# Designing a minibinder against PhnB

The target is the putative glyoxalase superfamily protein PhnB from Pseudonocardiaceae.

Target sequence: MIWPCLMYRDAEAARVFLTEVFGFTEKVTVRDGDRIAHAEVAWPEGGGIMYGTVGNHPDYPQQVPGTQWVCVYTKDPDAVHERAVAAKATVMTEPYDAEYGARNVAIADSEGNVWTFGTYQGA

Starting binder: SLLLEILEFLQQSLLALPRIHDRHYFKSLTKVFIRQVKRWKDPIVALGLRREGEDVISELEGVDFNSPKAKAYVIEKVREFVDKFEAAVKEALN

The predicted pose of the binder on its target:
Amino acid sequence: MIWPCLMYRDAEAARVFLTEVFGFTEKVTVRDGDRIAHAEVAWPEGGGIMYGTVGNHPDYPQQVPGTQWVCVYTKDPDAVHERAVAAKATVMTEPYDAEYGARNVAIADSEGNVWTFGTYQGA
Amino acid sequence: SLLLEILEFLQQSLLALPRIHDRHYFKSLTKVFIRQVKRWKDPIVALGLRREGEDVISELEGVDFNSPKAKAYVIEKVREFVDKFEAAVKEALN
């Protein structure tokens, strides 16, 4: 199992986006005053990420926020697309059928990370 | 309530720390724990845990995070404090 670690400038806005728009389930939230220092969300169909606020971990190699590309398996990328449209999120790639028989959609999160939701489970 | 908010933070920290494998990230999250315990000195003292709060801060501030034993030690000390705080909150709310 792989746990990507993402850093956000506004991790509270990211938390809302990840849970309400994409459909992640909240698992862990450790706060440092008003800022999320460390959080974990799980994808209902398996896997998850860790995330936090850029600057809370000064000795940790700094990630440039908004530069990540994440692929997520889902049986229903169109459902994620519908939520993204309803939330007026940026749809980077409209739902399409790929040559290898998968259906994909790509949506930018609150800070511009690109998330591809598709039916391909990987090799 | 404030006491339950503090308890939630302590429990979430204890859940998170064992899952952090990078020593720099682990150190950083430990520093968050220390800062929050210092911030909540007054409610900790009100629960009768002044010494326990001061001890956990001192013990964690003295950690050599380059040591291979640091992670286990930090988790042990955090768990000890969380257990004492939880017990004290349960007594205070009864």
């Amino acid at each position: 199992m792989i746990w990507p670690c993402l850093m956000y400038r506004d991790a509270e806005a990211a938390r809302v986006f990840l849970t309400e728009v994409f459909g992640f389930t909240e698992k862990v939230t450790v706060r440092d005053g008003d800022r999320i220092a460390h959080a974990e969300v799980a994808w209902p169909e398996g896997g998850g990420i860790m995330y936090g606020t850029v600057g809370n971990h000064p000795d940790y190699p700094q990630q440039v926020p908004g530069t990540q590309w994440v692929c997520v398996y889902t049986k229903d990328p169109d459902a994620v697309h519908e939520r993204a449209v309803a939330a007026k999120a940026t749809v980077m790639t409209e739902p399409y059928d790929a040559e290898y028989g998968a259906r994909n959609v790509a949506i930018a999160d609150s800070e511009g990370n690109v998330w591809t939701f598709g039916t391909y489970q990987g090799a | 309530s404030l006491l339950l908010e503090i308890l939630e933070f302590l429990q979430q920290s204890l859940l998170a720390l064992p899952r952090i494998h990078d020593r720099h990230y682990f150190k950083s999250l430990t520093k968050v724990f220390i800062r929050q315990v210092k911030r909540w000195k007054d409610p900790i003292v009100a629960l009768g845990l002044r010494r326990e709060g001061e001890d956990v801060i001192s013990e964690l501030e003295g950690v050599d995070f380059n040591s291979p034993k640091a992670k286990a030690y930090v988790i042990e000390k955090v768990r000890e404090f969380v257990d004492k705080f939880e017990a004290a909150v349960k007594e205070a709310l009864n």

All structures and binding outcomes here are computed predictions, not measurements.

## Round 1: E8D/W40F

Problem: Would passing over E8D/W40F mean missing a better binder than the starting design?

Solution: Yes, it is predicted to bind better, and it becomes the incumbent, the design on which new replacements are made. Neither binder position, 8 in helix 1 or 40 in helix 2, holds a steady target contact before or after, so the benefit may be indirect. Elsewhere, binder Q12 gains packing against target V28 and binder Q36 a hydrogen bond to target D32, while binder H24 stops packing against target D59.

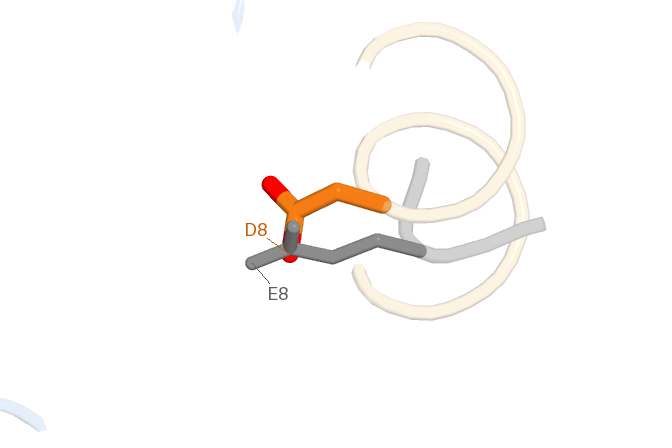
E8D, with the old side chain gray and the new orange; target residues, otherwise blue, are too distant to appear. Only one of the repeated predictions is pictured each time, with dashes for its possible hydrogen bonds; some don't hold up in repeat predictions, and the text doesn't count them.

## Round 2: D22N/R35Y

Problem: Does D22N/R35Y push affinity up or down?

Solution: Far down, by prediction, so the incumbent stays. In the incumbent, loop residue D22 rests against target Y60, and R35 in helix 2 forms a salt bridge with target D32. The variant cannot be placed reliably on the target. Losing the charge pair is a plausible cause, though D22N may contribute.

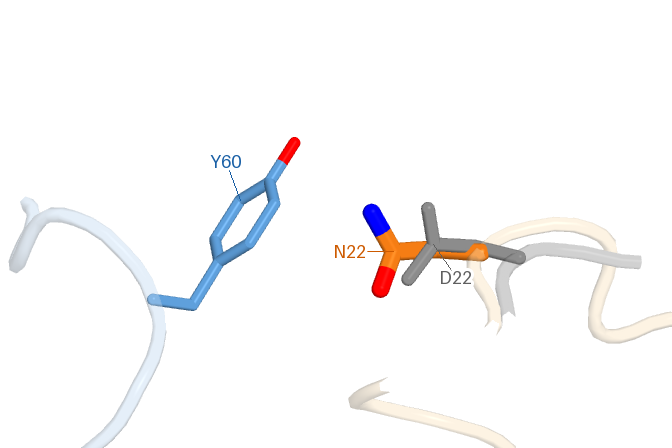
Binder D22N, shown with target Y60.

## Round 3: L15F/I20L/R35V

Problem: How is binding affected by L15F/I20L/R35V?

Solution: Very negatively in the model, and the variant is discarded. Beforehand, binder L15 in helix 1 meets target V28, and binder I20 in the loop meets target H38. Afterward, no dependable binding arrangement emerges. Valine cannot preserve the salt bridge to target D32, which again suggests that binder R35 matters, without isolating it.

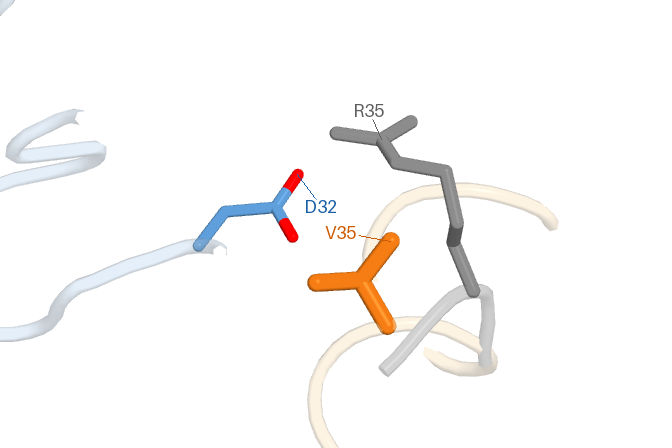
Binder R35V, shown with target D32.

## Round 4: F9E/P43H

Problem: Does F9E/P43H weaken or strengthen association with the target?

Solution: It greatly strengthens the predicted association, and both replacements carry forward. In helix 1, binder F9 lies against target V30, whereas E9 lies against target R31. An acidic side chain may suit that positive neighbor, although no salt bridge is modelled. Binder position 43 in helix 2 has no lasting contact either way.

Binder Q36 also switches its hydrogen bond from target D32 to the backbone of target R31. Binder Y25 gains a hydrogen bond to target H57, and binder R39 settles against target G33.

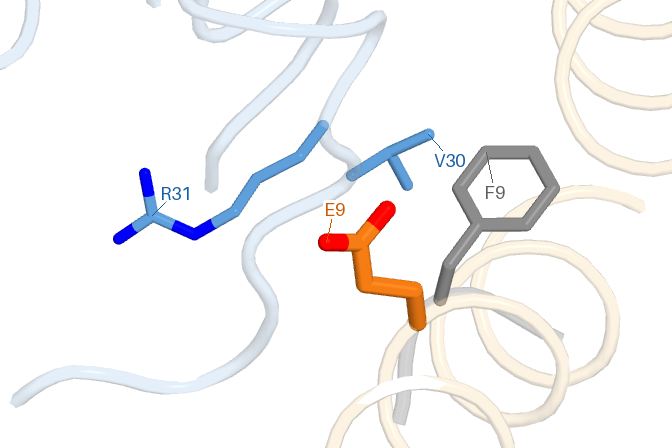
Binder F9E, shown with target V30 and R31.

## Round 5: R19K/S28Q

Problem: Is R19K/S28Q an improvement over the incumbent?

Solution: No, it is a predicted step backward and is not kept. In helix 1, binder K19 preserves the salt bridge to target E40. In helix 2, binder S28 hydrogen-bonds to target H57 and the backbone of target N56, but Q28 holds neither. Binder Y25 also loses its bond to target H57. Glutamine may be too long for this spot.

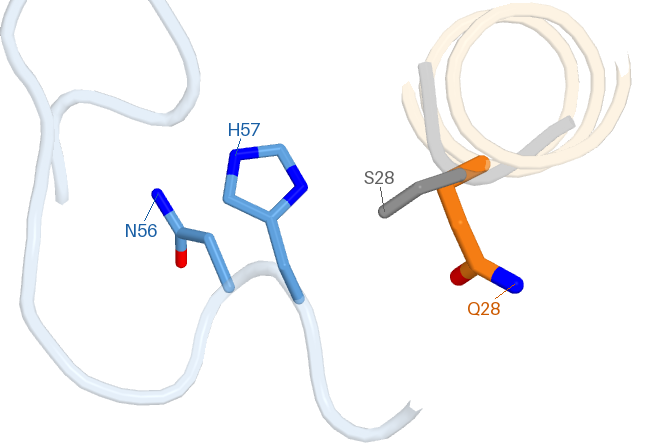
Binder S28Q, shown with target N56 and H57.

## Round 6: I20L/Y25L

Problem: What happens to binding if we go with I20L/Y25L?

Solution: Predicted binding is roughly unchanged, so the incumbent stands. Binder position 20 only grazes target H38 with either side chain. In helix 2, binder Y25 packs against and hydrogen-bonds to target H38 and H57, while L25 keeps only the H57 packing. New contacts may compensate: binder H24 packs against and hydrogen-bonds to target D59, and binder L29 reaches target V30.

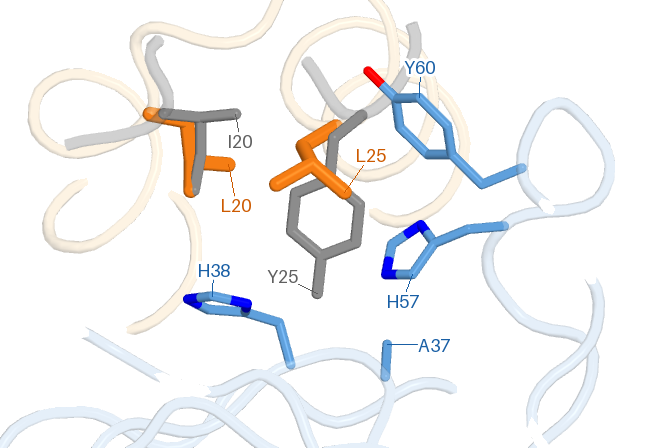
Binder I20L/Y25L, shown with target A37, H38, H57 and Y60.

## Round 7: L15K/H24K/A46G

Problem: Would passing over L15K/H24K/A46G mean missing a better binder?

Solution: Yes, it is expected to bind better, and all three replacements join the incumbent. Binder K15 keeps leucine's packing against target V28 and adds a hydrogen bond to the backbone of target K27. Lysine's hydrocarbon stem and polar tip suit that double role, though its share of the gain is not isolated.

Binder position 24 still just brushes target Y60, and position 46 in helix 2 has no steady contact. Binder R19 and Y25 gain packing against target E40 and Y60, respectively.

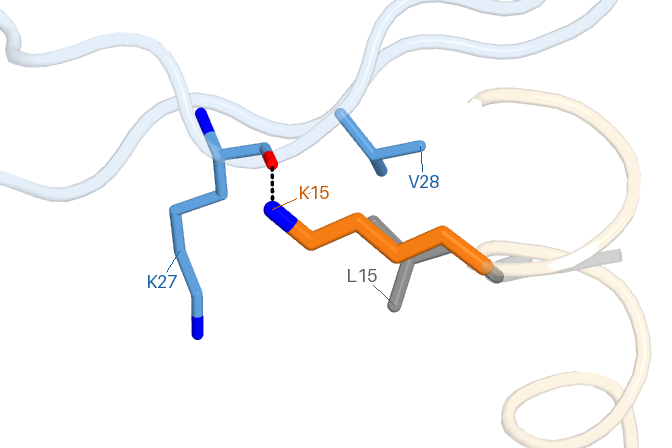
Binder L15K, shown with target K27 and V28.

## Round 8: E9R/A16M/R39K

Problem: Which way does E9R/A16M/R39K move affinity?

Solution: Sharply down in the prediction, so none is kept. Binder R9 stays against target R31 and adds a hydrogen bond to the backbone of target G33, which binder K39 also contacts. In helix 1, binder A16 skims target V28, V30 and H38, while M16 presses against all three and E40.

These added contacts do not explain the decline. Binder R19 and D22 lose packing against target E40 and Y60, so methionine may crowd the interface. Arginine beside target R31 may also bring charge repulsion.

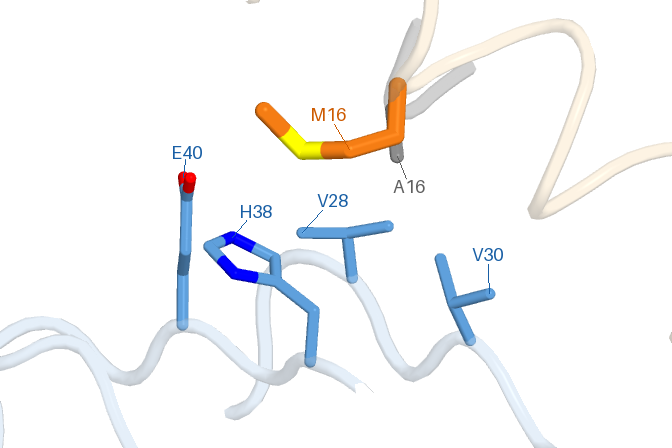
Binder A16M, shown with target V28, V30, H38 and E40.

## Round 9: E9W/R35Q

Problem: How does E9W/R35Q affect binding?

Solution: Predicted binding suffers badly, and the incumbent remains. Binder W9 keeps contact with target R31 and reaches G33, while binder S28 gains a hydrogen bond to the backbone of target N56. Binder Q35, however, has only a glancing contact with target D32 in place of the salt bridge. Removing two complementary charges probably outweighs the gains.

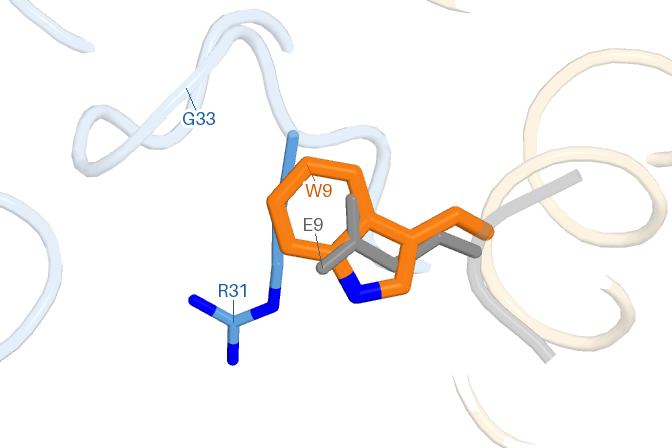
Binder E9W, shown with target R31 and G33.

## Round 10: R19W/R35Q

Problem: Does R19W/R35Q weaken or strengthen the association?

Solution: It greatly weakens the computed association and is set aside. Binder R19 and R35 form salt bridges with target E40 and D32, and neither new side chain is charged. Any relief from removing R19's charge near target K27 appears insufficient. The variant's placement is too uncertain for its contacts to be read.

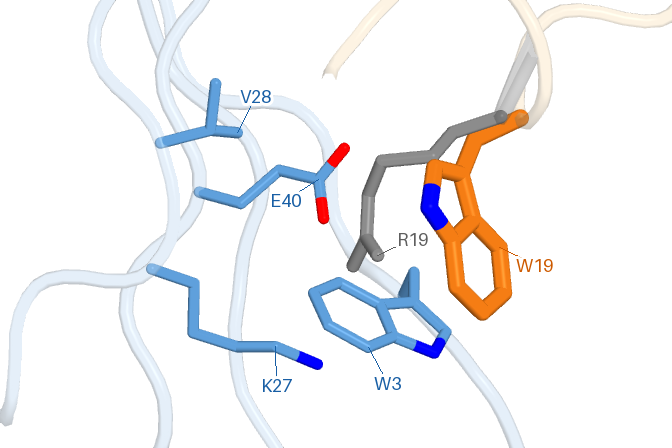
Binder R19W, laid onto the incumbent's pose, with target W3, K27, V28 and E40.

## Round 11: E9F/K24F/G46A

Problem: Does E9F/K24F/G46A improve on the incumbent?

Solution: No, it is a large predicted step backward and is dropped. Binder F9 hardly reaches target R31, where E9 packs. Binder F24 only skims target D59 and Y60, and binder A46 makes no steady contact. Binder K31 gains a salt bridge with target D59, but binder Y25 loses its hydrogen bond to target H57. The result fits a preference for glutamate at position 9, without proving it.

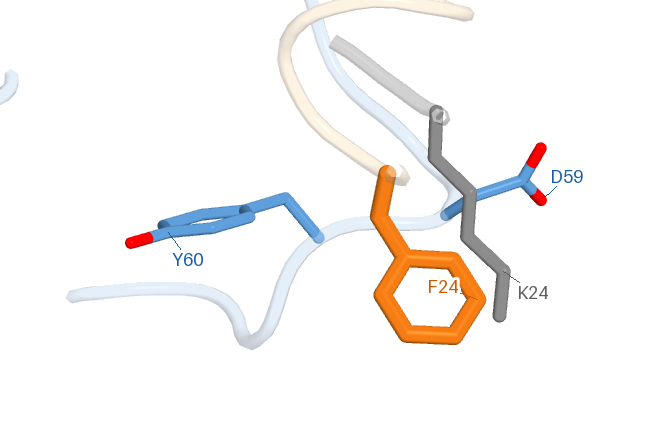
Binder K24F, shown with target D59 and Y60.

## Round 12: L29M/Q36Y

Problem: What happens to binding with L29M/Q36Y?

Solution: It is predicted to get much weaker, so the incumbent holds. In helix 2, binder M29 extends leucine's contact with target H38 to V30, A37 and H57. Binder Y36 keeps the hydrogen bond to the backbone of target R31 and adds packing there. Meanwhile, binder Y25 loses its bond to target H57, and binder V32 its packing against target A37. The new side chains may displace useful neighbors.

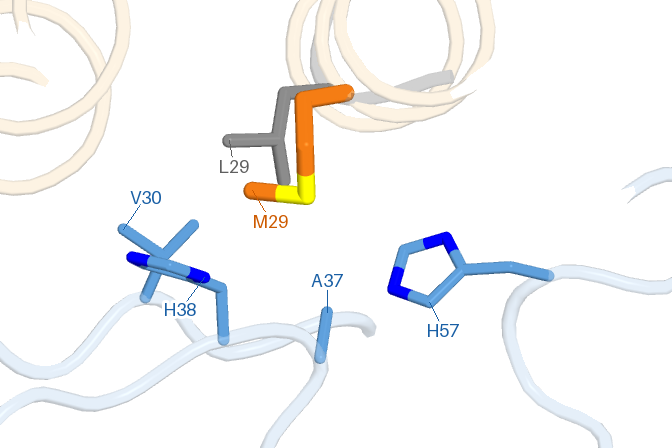
Binder L29M, shown with target V30, A37, H38 and H57.

## Round 13: K15Q/I20M

Problem: Would passing over K15Q/I20M mean missing a better binder?

Solution: No, drop it; modelled binding declines. Binder Q15 still lies against target V28 but lacks lysine's hydrogen bond to the backbone of target K27. Binder M20 makes fuller contact with target H38 than isoleucine does, apparently without making up for that loss.

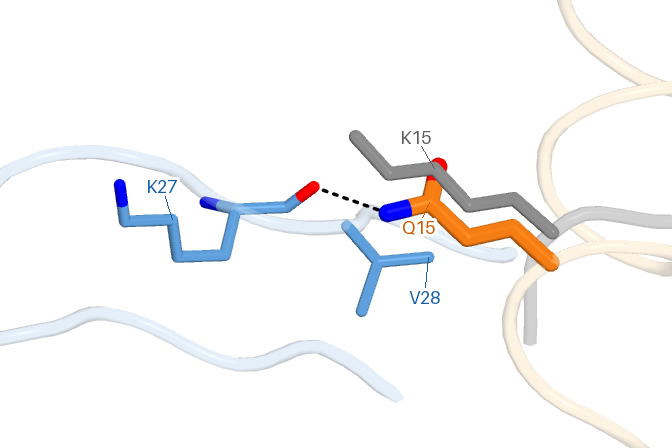
Binder K15Q, shown with target K27 and V28.

## Round 14: Q12V/K15L

Problem: Does Q12V/K15L send affinity up or down?

Solution: Down, by prediction, and neither is kept. In helix 1, binder V12 retains packing against target T29 and V30 but loses glutamine's V28 contact and its hydrogen bond to the T29 backbone. Binder L15 loses the bond to target K27 and only grazes V28. Binder E9 and R19 also lose packing against target R31 and E40. This target strand seems to favor side chains that can bond to its backbone.

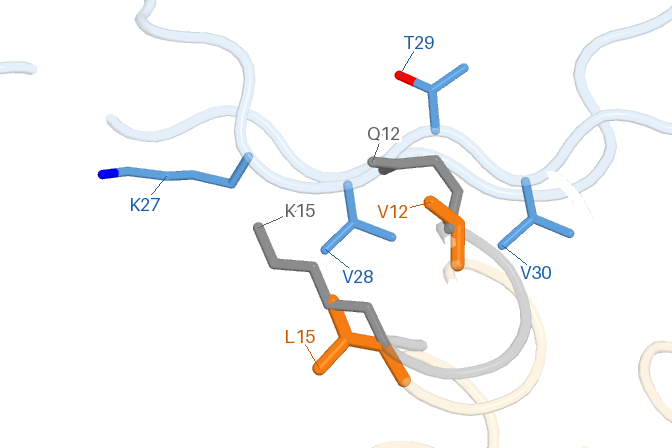
Binder Q12V/K15L, shown with target K27, V28, T29 and V30.

## Round 15: S28A/Q36A

Problem: How is binding affected by S28A/Q36A?

Solution: Very negatively in the prediction, leaving the incumbent in place. Binder S28 and Q36 hydrogen-bond to target H57 and the backbone of target R31, respectively, while neither alanine maintains a contact. Binder E9 also loses its packing against target R31, and binder Y25 its bond to target H57. The two polar side chains may support a wider network.

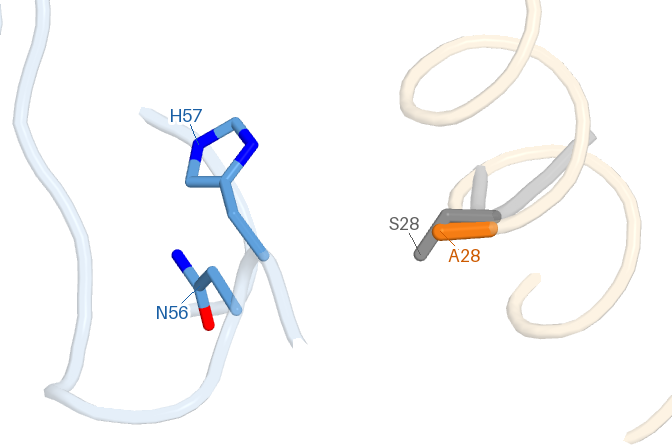
Binder S28A, shown with target N56 and H57.

## Round 16: S13Y/A16W

Problem: Does S13Y/A16W weaken or strengthen the association?

Solution: It weakens the predicted association severely and is rejected. In helix 1, binder S13 lightly touches target V30, and binder A16 skims target V28, V30 and H38. With two large aromatic side chains there, no trustworthy complex emerges. As with A16M, lack of room is a reasonable inference.

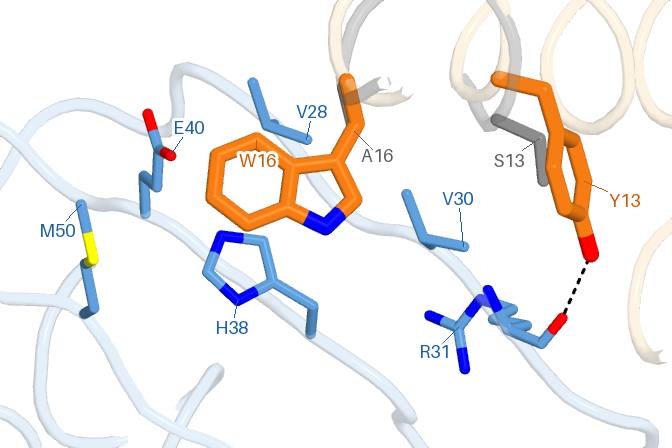
Binder S13Y/A16W, shown with target V28, V30, R31, H38, E40 and M50.

## The resulting design

The best design comes from round 7 and carries E8D/F9E/L15K/H24K/W40F/P43H/A46G. It is predicted to bind far better than the start, with a confidently modelled interface.

Final binder: SLLLEILDELQQSLKALPRIHDRKYFKSLTKVFIRQVKRFKDHIVGLGLRREGEDVISELEGVDFNSPKAKAYVIEKVREFVDKFEAAVKEALN

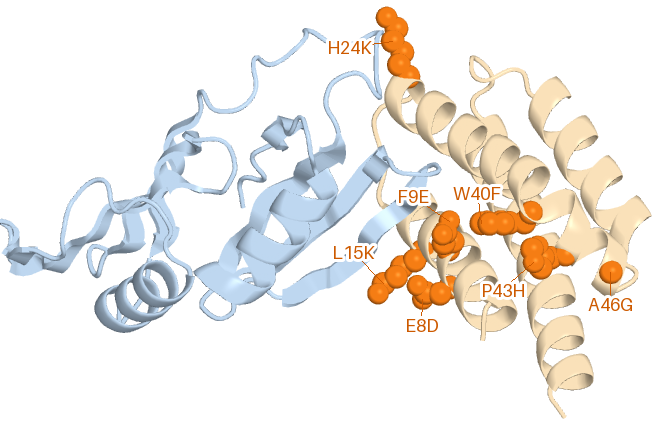
The final complex, with the target pale blue, the binder pale orange and the side chains that differ from the start as orange spheres.

## What PhnB wants from a binder

Because replacements always come in groups, preferences at single positions are inferences. Along binder helix 1, the predictions favor an acidic E9 beside target R31 and a positive residue at 19 opposite target E40. They also favor long polar side chains, Q12 and K15, that pack against target V28 and bond to the backbone of target T29 and K27.

Along binder helix 2, they favor a small hydrogen-bonding S28 at target H57, a positive R35 paired with target D32, and Q36 bonding to the backbone of target R31. Binder L29 and V32 supply modest hydrophobic packing at target H38 and A37, while loop residue D22 rests against target Y60. Binder Y25 engages target H38 and H57, although leucine there is tolerated alongside I20L.

The predictions disfavor variants that remove binder R35, strip away these hydrogen bonds, or put bulk at binder positions 13 and 16. Extra packing alone is a poor guide: variants carrying M16, M20 or M29 make more contact at those positions yet are predicted to bind worse.